Client: What surface does my binder cover?

Consultant: A mostly helical patch of a DUF4913 domain-containing protein, where aromatic and aliphatic side chains lie among charged ones. The structures and every change in binding are computed, with no measurement to confirm them.

Client: The target is: MTTDTAAGTPGRTWEREAKRENPPPPAPEEPAPPKFILYLEGPEYADTLRRLTLWTHHVLLPVYGREVTSTAPWCGRWWEHPEAVAQLHGLWLAWGDMTGPGSEAIGPANWHRDYLGPVMSALRDPQGPFAGCKPGAHRAKEAPPVDILDPFGPPPGAPPPAG

My starting 77-residue minibinder is: NMRARMLRKKLRNAQGTYEVHTELHAEHVKELEEAAKTDGGEGQKRVKAAKVMYKQQKADMKAKIAGLKRMLAAAEQ

Predicted structure:
């Protein structure tokens, strides 16, 4: 039976250097993967929204936009609907992966089937995020009621903790 | 507090949205004005319609921002 006692040797090897490695290096020269917009705020949110809006207005809607009806609604101020912003951002990220340089030839067909169809169906659902919006008449949605009481927190109706 | 933190995030994002659309509105109007040089009266109608639409959108976004500021001030008091 061989016991490796190399640990008794001072950390003069590249292994010890690796353990004490510098803080994580800066992101590679290649762009970091884009963060999903729901994690963003402030300047990163604004930059991502700007880019998403350009793609939505110059690519998505001119090619795939359809007539707005009460059974297939679309809000002209889609950016005022957080669900739409989230869905469209995911759709745009998939667009880049599935149709961009280096993607397989079947990527565009898969993008249409797997991402475009489901996303636009969800957004244009008569009970979806744009329900009740009409051209020129944005209608903000109320969040569903949620029990704000933690089931592991104080009982309902307890007075607030004294300051 | 949690309400104030949520309102600050909503406010920052609403302000960012306003900045984004102000910039994009200006760029789009500039493109429409350039196209109108060769599209005559129809081009100028599009420029005017875009400016009217953008004025209303900016007013609505400013109203939302003002409302969020009031709600935040109340939550912080």
């Amino acid at each position: 039976m061989t016991t490796d006692t190399a640990a008794g040797t001072p950390g003069r090897t590249w292994e010890r250097e690796a353990k004490r490695e510098n803080p994580p290096p800066p992101a590679p020269e290649e762009p970091a993967p884009p963060k999903f917009i729901l994690y963003l705020e402030g300047p990163e949110y604004a930059d991502t929204l700007r880019r998403l809006t350009l793609w939505t207005h110059h690519v998505l809607l001119p090619v795939y936009g359809r007539e707005v009806t009460s059974t297939a609604p679309w809000c002209g101020r889609w950016w005022e609907h957080p669900e739409a912003v989230a869905q469209l951002h995911g759709l745009w990220l998939a667009w880049g992966d599935m149709t961009g340089p280096g993607s397989e030839a079947i990527g565009p067909a898969n993008w249409h089937r797997d991402y475009l169809g489901p996303v636009m169906s969800a957004l244009r659902d008569p009970q979806g995020p744009f329900a009740g919006c009409k051209p020129g008449a944005h209608r903000a949605k109320e969040a569903p009621p949620v029990d704000i009481l933690d089931p592991f927190g104080p009982p309902p109706g307890a007075p607030p903790p004294a300051g | 507090n949690m309400r104030a933190r949520m309102l600050r995030k909503k406010l920052r994002n609403a302000q960012g949205t306003y900045e984004v659309h102000t910039e994009l509105h200006a760029e789009h109007v500039k493109e429409l004005e350039e196209a109108a040089k060769t599209d005559g009266g129809e081009g100028q109608k599009r420029v005017k319609a875009a400016k009217v639409m953008y004025k209303q959108q900016k007013a609505d976004m400013k109203a939302k921002i003002a409302g969020l500021k009031r709600m935040l001030a109340a939550a912080e008091q």

Would ordering E23K+D60E give me a better binder?

Consultant: Binder E23 and D60 form salt bridges with target R50 and R77, respectively. No, the prediction is a far worse binder, with no reliable pose. Lysine probably repels R50, though D60E may contribute.

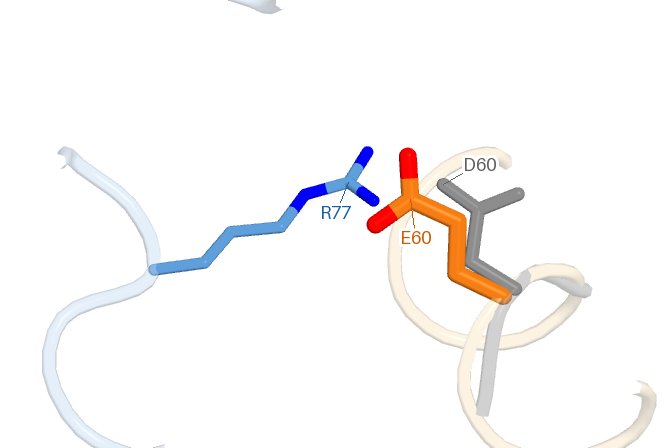
D60E near target R77, overlaid on the earlier pose, with the old side chain gray, the new orange and the target blue. Only one of the repeated predictions is pictured each time, with dashes for its possible hydrogen bonds; the text goes by what most predictions agree on, which may be fewer bonds.

Client: Tell me plainly whether V20I+K64Y helps or harms.

Consultant: Binder V20 rests against target A46 and R50, while binder K64 pairs with target E80. It harms predicted binding severely, and no convincing complex emerges. Crowding or the lost charge pair could be responsible.

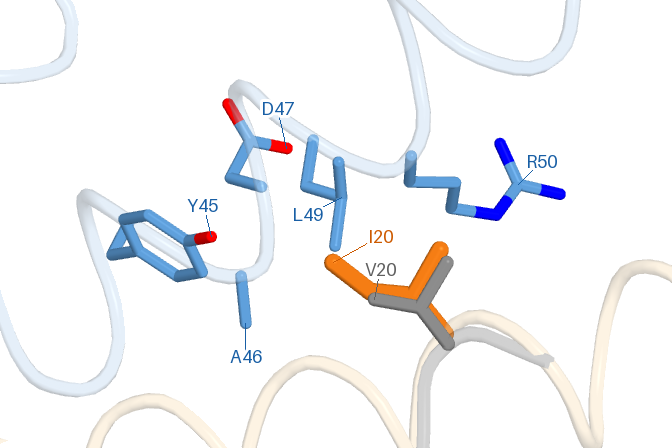
V20I near target A46, L49 and R50, overlaid on the earlier pose.

Client: If built, would L24M+E27I beat the current lead?

Consultant: In the binder's first helix, L24 touches target T53 and L54, and E27 pairs with target R50. Probably not; it is expected to fall far short. Its placement is uncertain, perhaps because R50 loses an acidic partner.

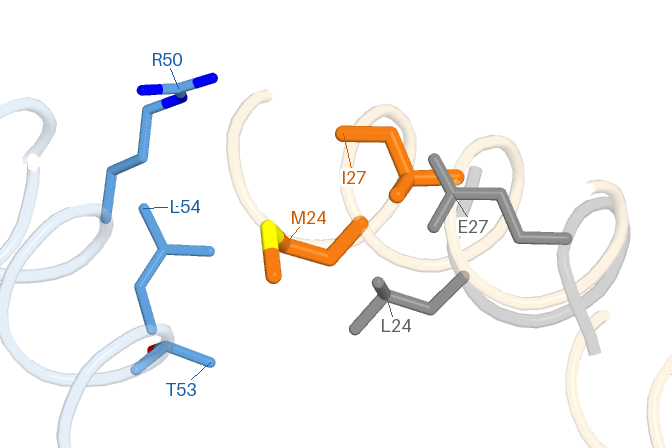
L24M+E27I beside target R50, T53 and L54.

Client: Is binding diminished in N13V+H21L?

Consultant: Binder N13 lies against target Y45, and binder H21 against target W79. Yes, predicted binding is greatly diminished, with no dependable pose to explain why.

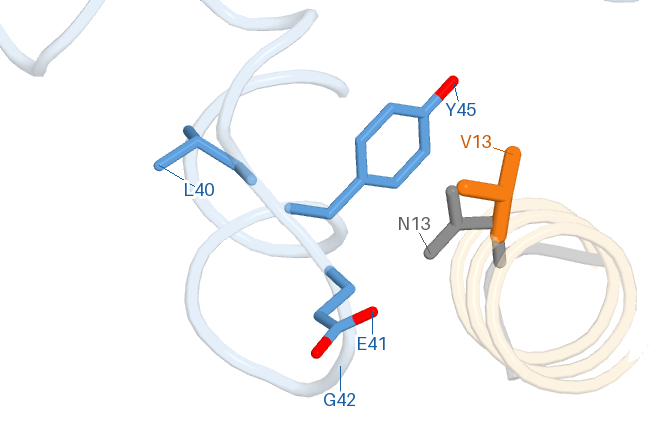
N13V near target E41 and Y45.

Client: Is V20I+D60H an upgrade?

Consultant: This alters the valine on target A46 and R50 and the aspartate paired with target R77. No, a large predicted downgrade, without a settled pose. Isoleucine may be too bulky, or histidine a poor partner for arginine.

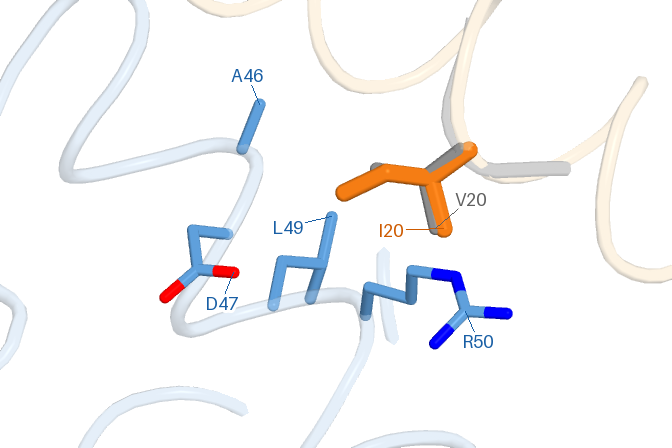
V20I near target A46 and R50, overlaid on the earlier pose.

Client: Hypothetically, would E23S+L24K make binding worse or better?

Consultant: Binder E23 pairs with target R50, and binder L24 covers target T53 and L54. Much worse, the prediction says, with no clear docking. Removing an acid and adding a positive charge near R50 is plausibly unfavorable.

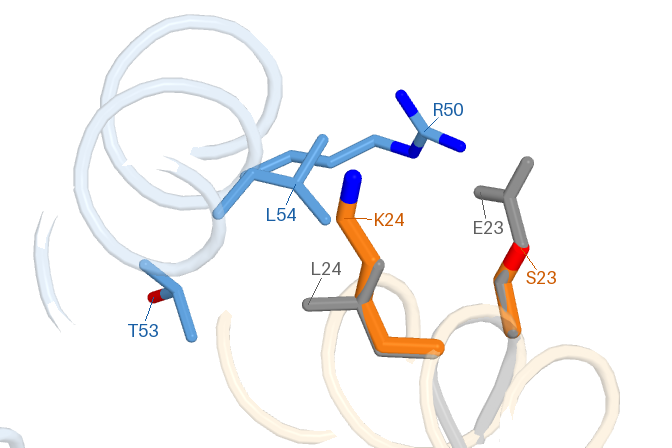
E23S+L24K near target R50, T53 and L54, overlaid on the earlier pose.

Client: Would E23F+Q56Y give me a better binder?

Consultant: Binder E23 bridges to target R50, while Q56, in the binder's second helix, only grazes target R77. No, a far worse one is predicted, with no trustworthy pose. Losing the bridge is again a likely cause.

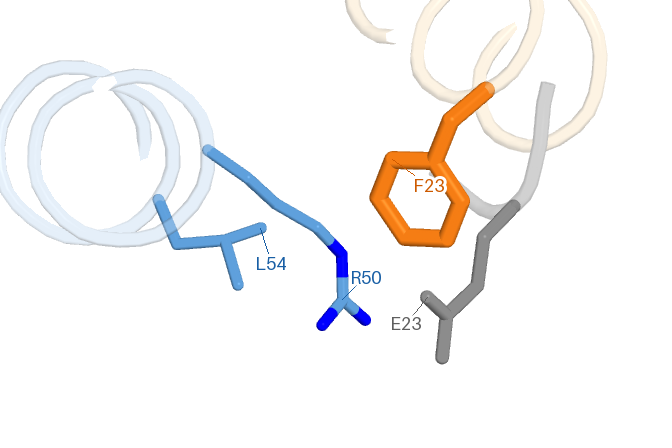
E23F beside target R50 and L54.

Client: Does M2L+G16L help or harm?

Consultant: Binder M2 makes no lasting contact, and G16 just brushes target A46. It helps predicted binding and becomes the current lead. Binder L16 now packs against target G42, Y45 and A46, while binder L2 stays unengaged. Leucine probably fills space that glycine leaves empty and steadies the helix, though neither substitution is tested alone.

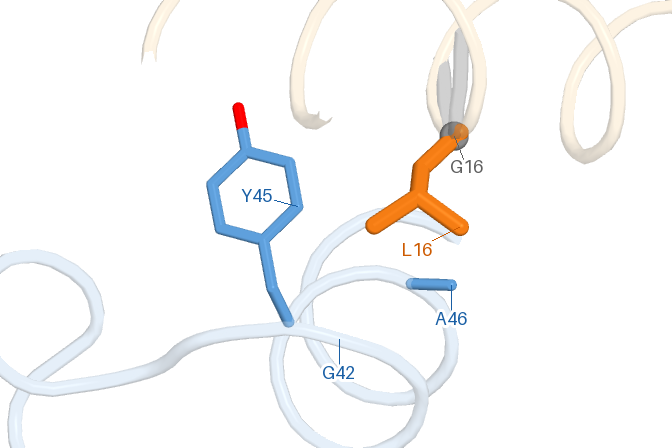
G16L beside target G42, Y45 and A46, with the old binder overlaid on the new pose.

Client: Would R12K+L24F beat that lead?

Consultant: Binder R12 has no steady partner, and L24 touches target R50, T53 and L54. Probably not; it is predicted to fall short. Phenylalanine keeps those neighbors. Binder K9 gains contacts with target L38 and E41, and binder T17 a hydrogen bond to target Y45. However, binder E27 loses target R50 and binder Q57 loses target W79, which may outweigh the gains.

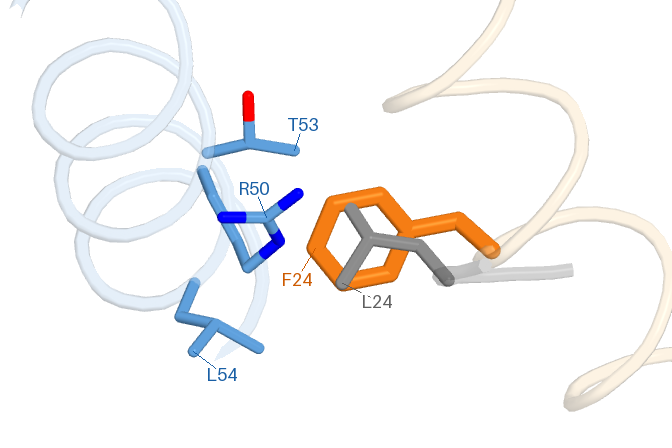
L24F beside target R50, T53 and L54.

Client: Does M6S+E23R diminish binding?

Consultant: Binder M6 has no stable contact, whereas E23 pairs with target R50. Yes, computed binding drops sharply, leaving no credible pose. Two facing arginines would likely repel.

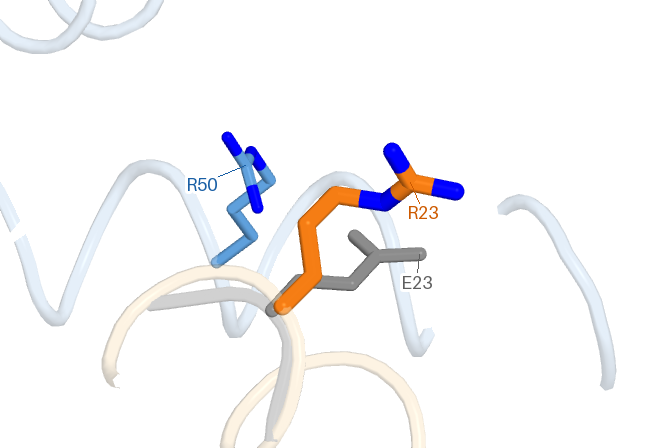
E23R near target R50, overlaid on the earlier pose.

Client: Is R3H+L24N an upgrade?

Consultant: Binder R3 is unengaged, and L24 sits on target R50, T53 and L54. No, a steep predicted downgrade, with the placement unresolved. Asparagine is probably too polar to replace leucine's packing.

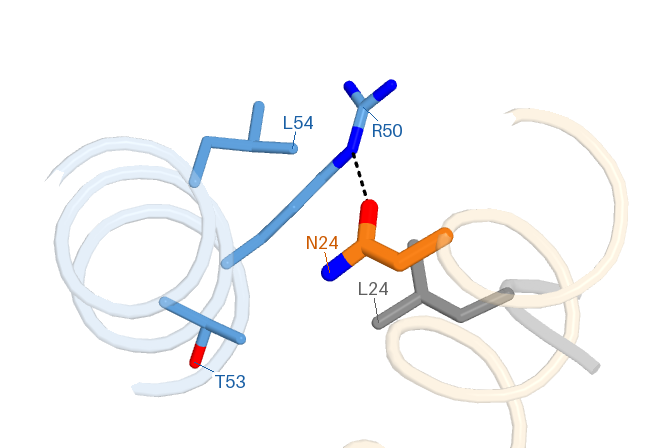
L24N beside target R50, T53 and L54.

Client: Would H21M+L24F make binding worse or better?

Consultant: Binder H21 touches only target W79, and binder L24 meets target R50, T53 and L54. Better, by prediction, so this becomes the current lead. The pose shifts, with methionine reaching target L49, T53 and W79 and phenylalanine keeping leucine's partners. Binder K9 gains a hydrogen bond to the target's L38 backbone, and binder K9 and R12 engage target E41, although binder E27 loses its salt bridge.

Since L24F also appears in a losing variant, its value seems to depend on its company. Flexible methionine may help the larger ring settle.

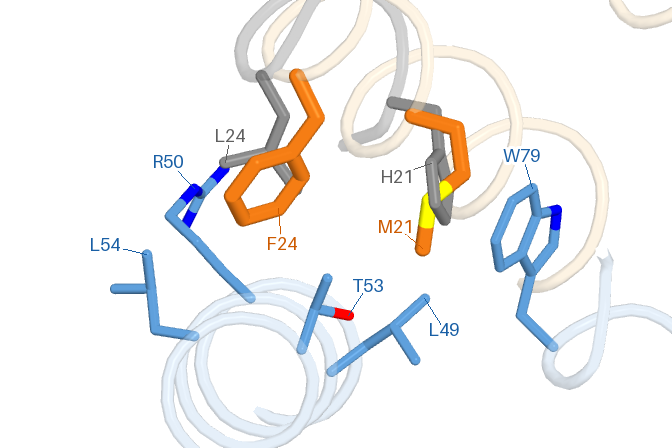
H21M+L24F among target L49, R50, T53, L54 and W79.

Client: Would ordering H25F+K37E improve on what I have now?

Consultant: Neither binder H25 nor K37 contacts the target consistently. Yes, a better binder is predicted, and it becomes the current lead. Binder F25 packs against target W79, binder E37 stays unengaged, and binder R12 loses its bridge to target E41. Aromatic packing is the likelier reason, but the charge reversal could contribute.

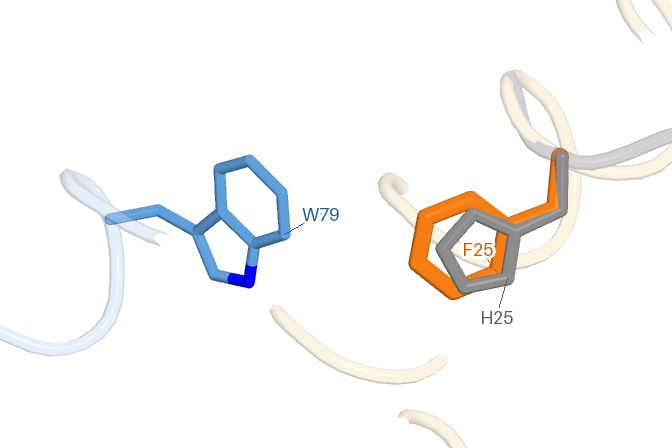
H25F beside target W79.

Client: Plainly, does M21R+F24G help or harm?

Consultant: Binder M21 touches target T53 and W79, and binder F24 covers target R50, T53 and L54. It harms modelled binding badly, and no reliable arrangement remains. Arginine brings charge into a largely nonpolar contact and glycine removes the ring, so both probably hurt.

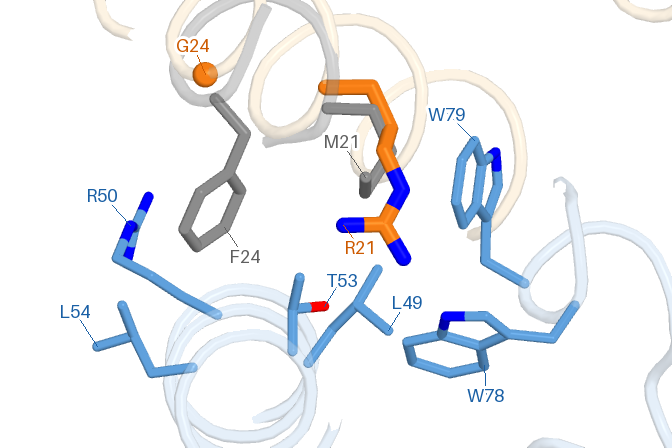
M21R+F24G near target R50, T53, L54 and W79, overlaid on the earlier pose.

Client: Would F24L+D60E beat the current lead?

Consultant: Binder F24 lies on target R50, T53 and L54, and binder D60 pairs with target R77. Probably not; weaker binding is expected. Both replacements keep those partners, but binder K9 slips off target E41 and binder L16 off target A46. Either change in size might nudge the binder's seating.

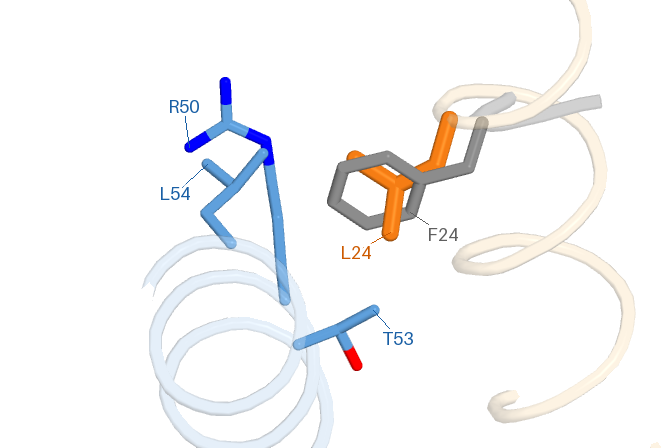
F24L beside target R50, T53 and L54.

Client: Is binding diminished in L16Q+V20F?

Consultant: Binder L16 covers target G42, Y45 and A46, and binder V20 fits against target A46, L49 and R50. Yes, heavily in the prediction, which finds no firm pose. Glutamine may be too polar for its spot, and phenylalanine too large for valine's.

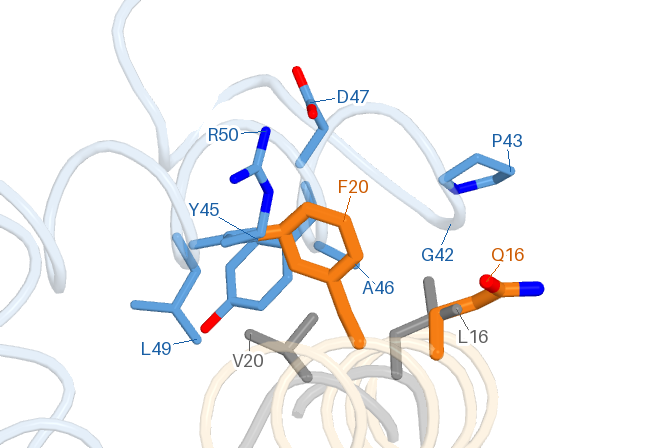
L16Q+V20F near target G42, Y45, A46, L49 and R50.

Client: Is F24E+M61G an upgrade?

Consultant: Binder F24 packs against target R50, T53 and L54, while binder M61 skims target W79 and E80. No, a major predicted downgrade, with no well-defined complex. Glutamate likely sacrifices nonpolar packing despite the nearby arginine, and glycine may loosen the second helix.

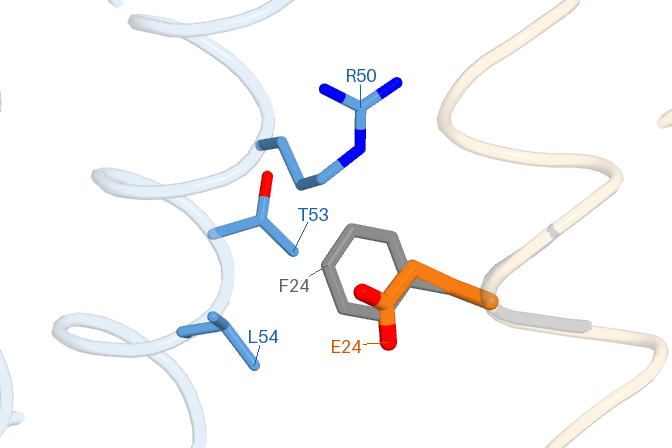
F24E near target R50, T53 and L54, overlaid on the earlier pose.

Client: Which design is best overall?

Consultant: The one carrying M2L+G16L+H21M+L24F+H25F+K37E, predicted to bind far better than the start, with a confidently modelled interface. Its sequence is: NLRARMLRKKLRNAQLTYEVMTEFFAEHVKELEEAAETDGGEGQKRVKAAKVMYKQQKADMKAKIAGLKRMLAAAEQ

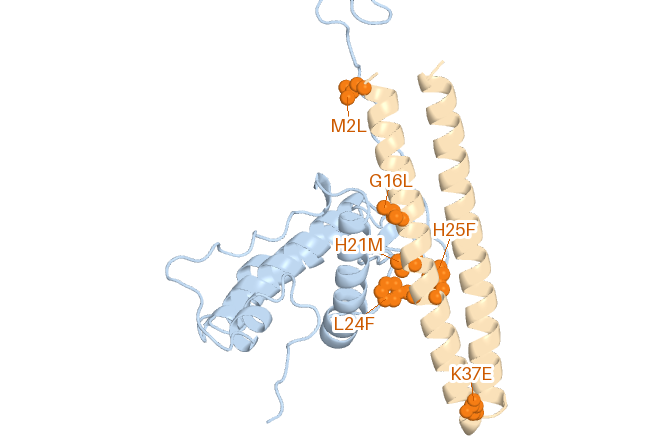
The final complex, with the target pale blue, the binder pale orange and side chains that differ from the start as orange spheres.

Client: So what does this target want from a binder?

Consultant: The predictions favor a nonpolar face on the binder's first helix: leucine at 16 over target G42, Y45 and A46, compact valine at 20, methionine at 21 and phenylalanine at 25 against target W79, and a large hydrophobic residue at 24, preferably phenylalanine when 21 is methionine. Binder K9, N13 and T17 extend the interface around target L38, E41 and Y45.

They also favor complementary charges: binder E23 for target R50, binder D60 for target R77, and binder K64 for target E80. They argue against replacing the acid at 23, enlarging 20, or putting glycine or a polar or charged residue at 24. Because the substitutions all come in pairs, each single-position preference remains an inference.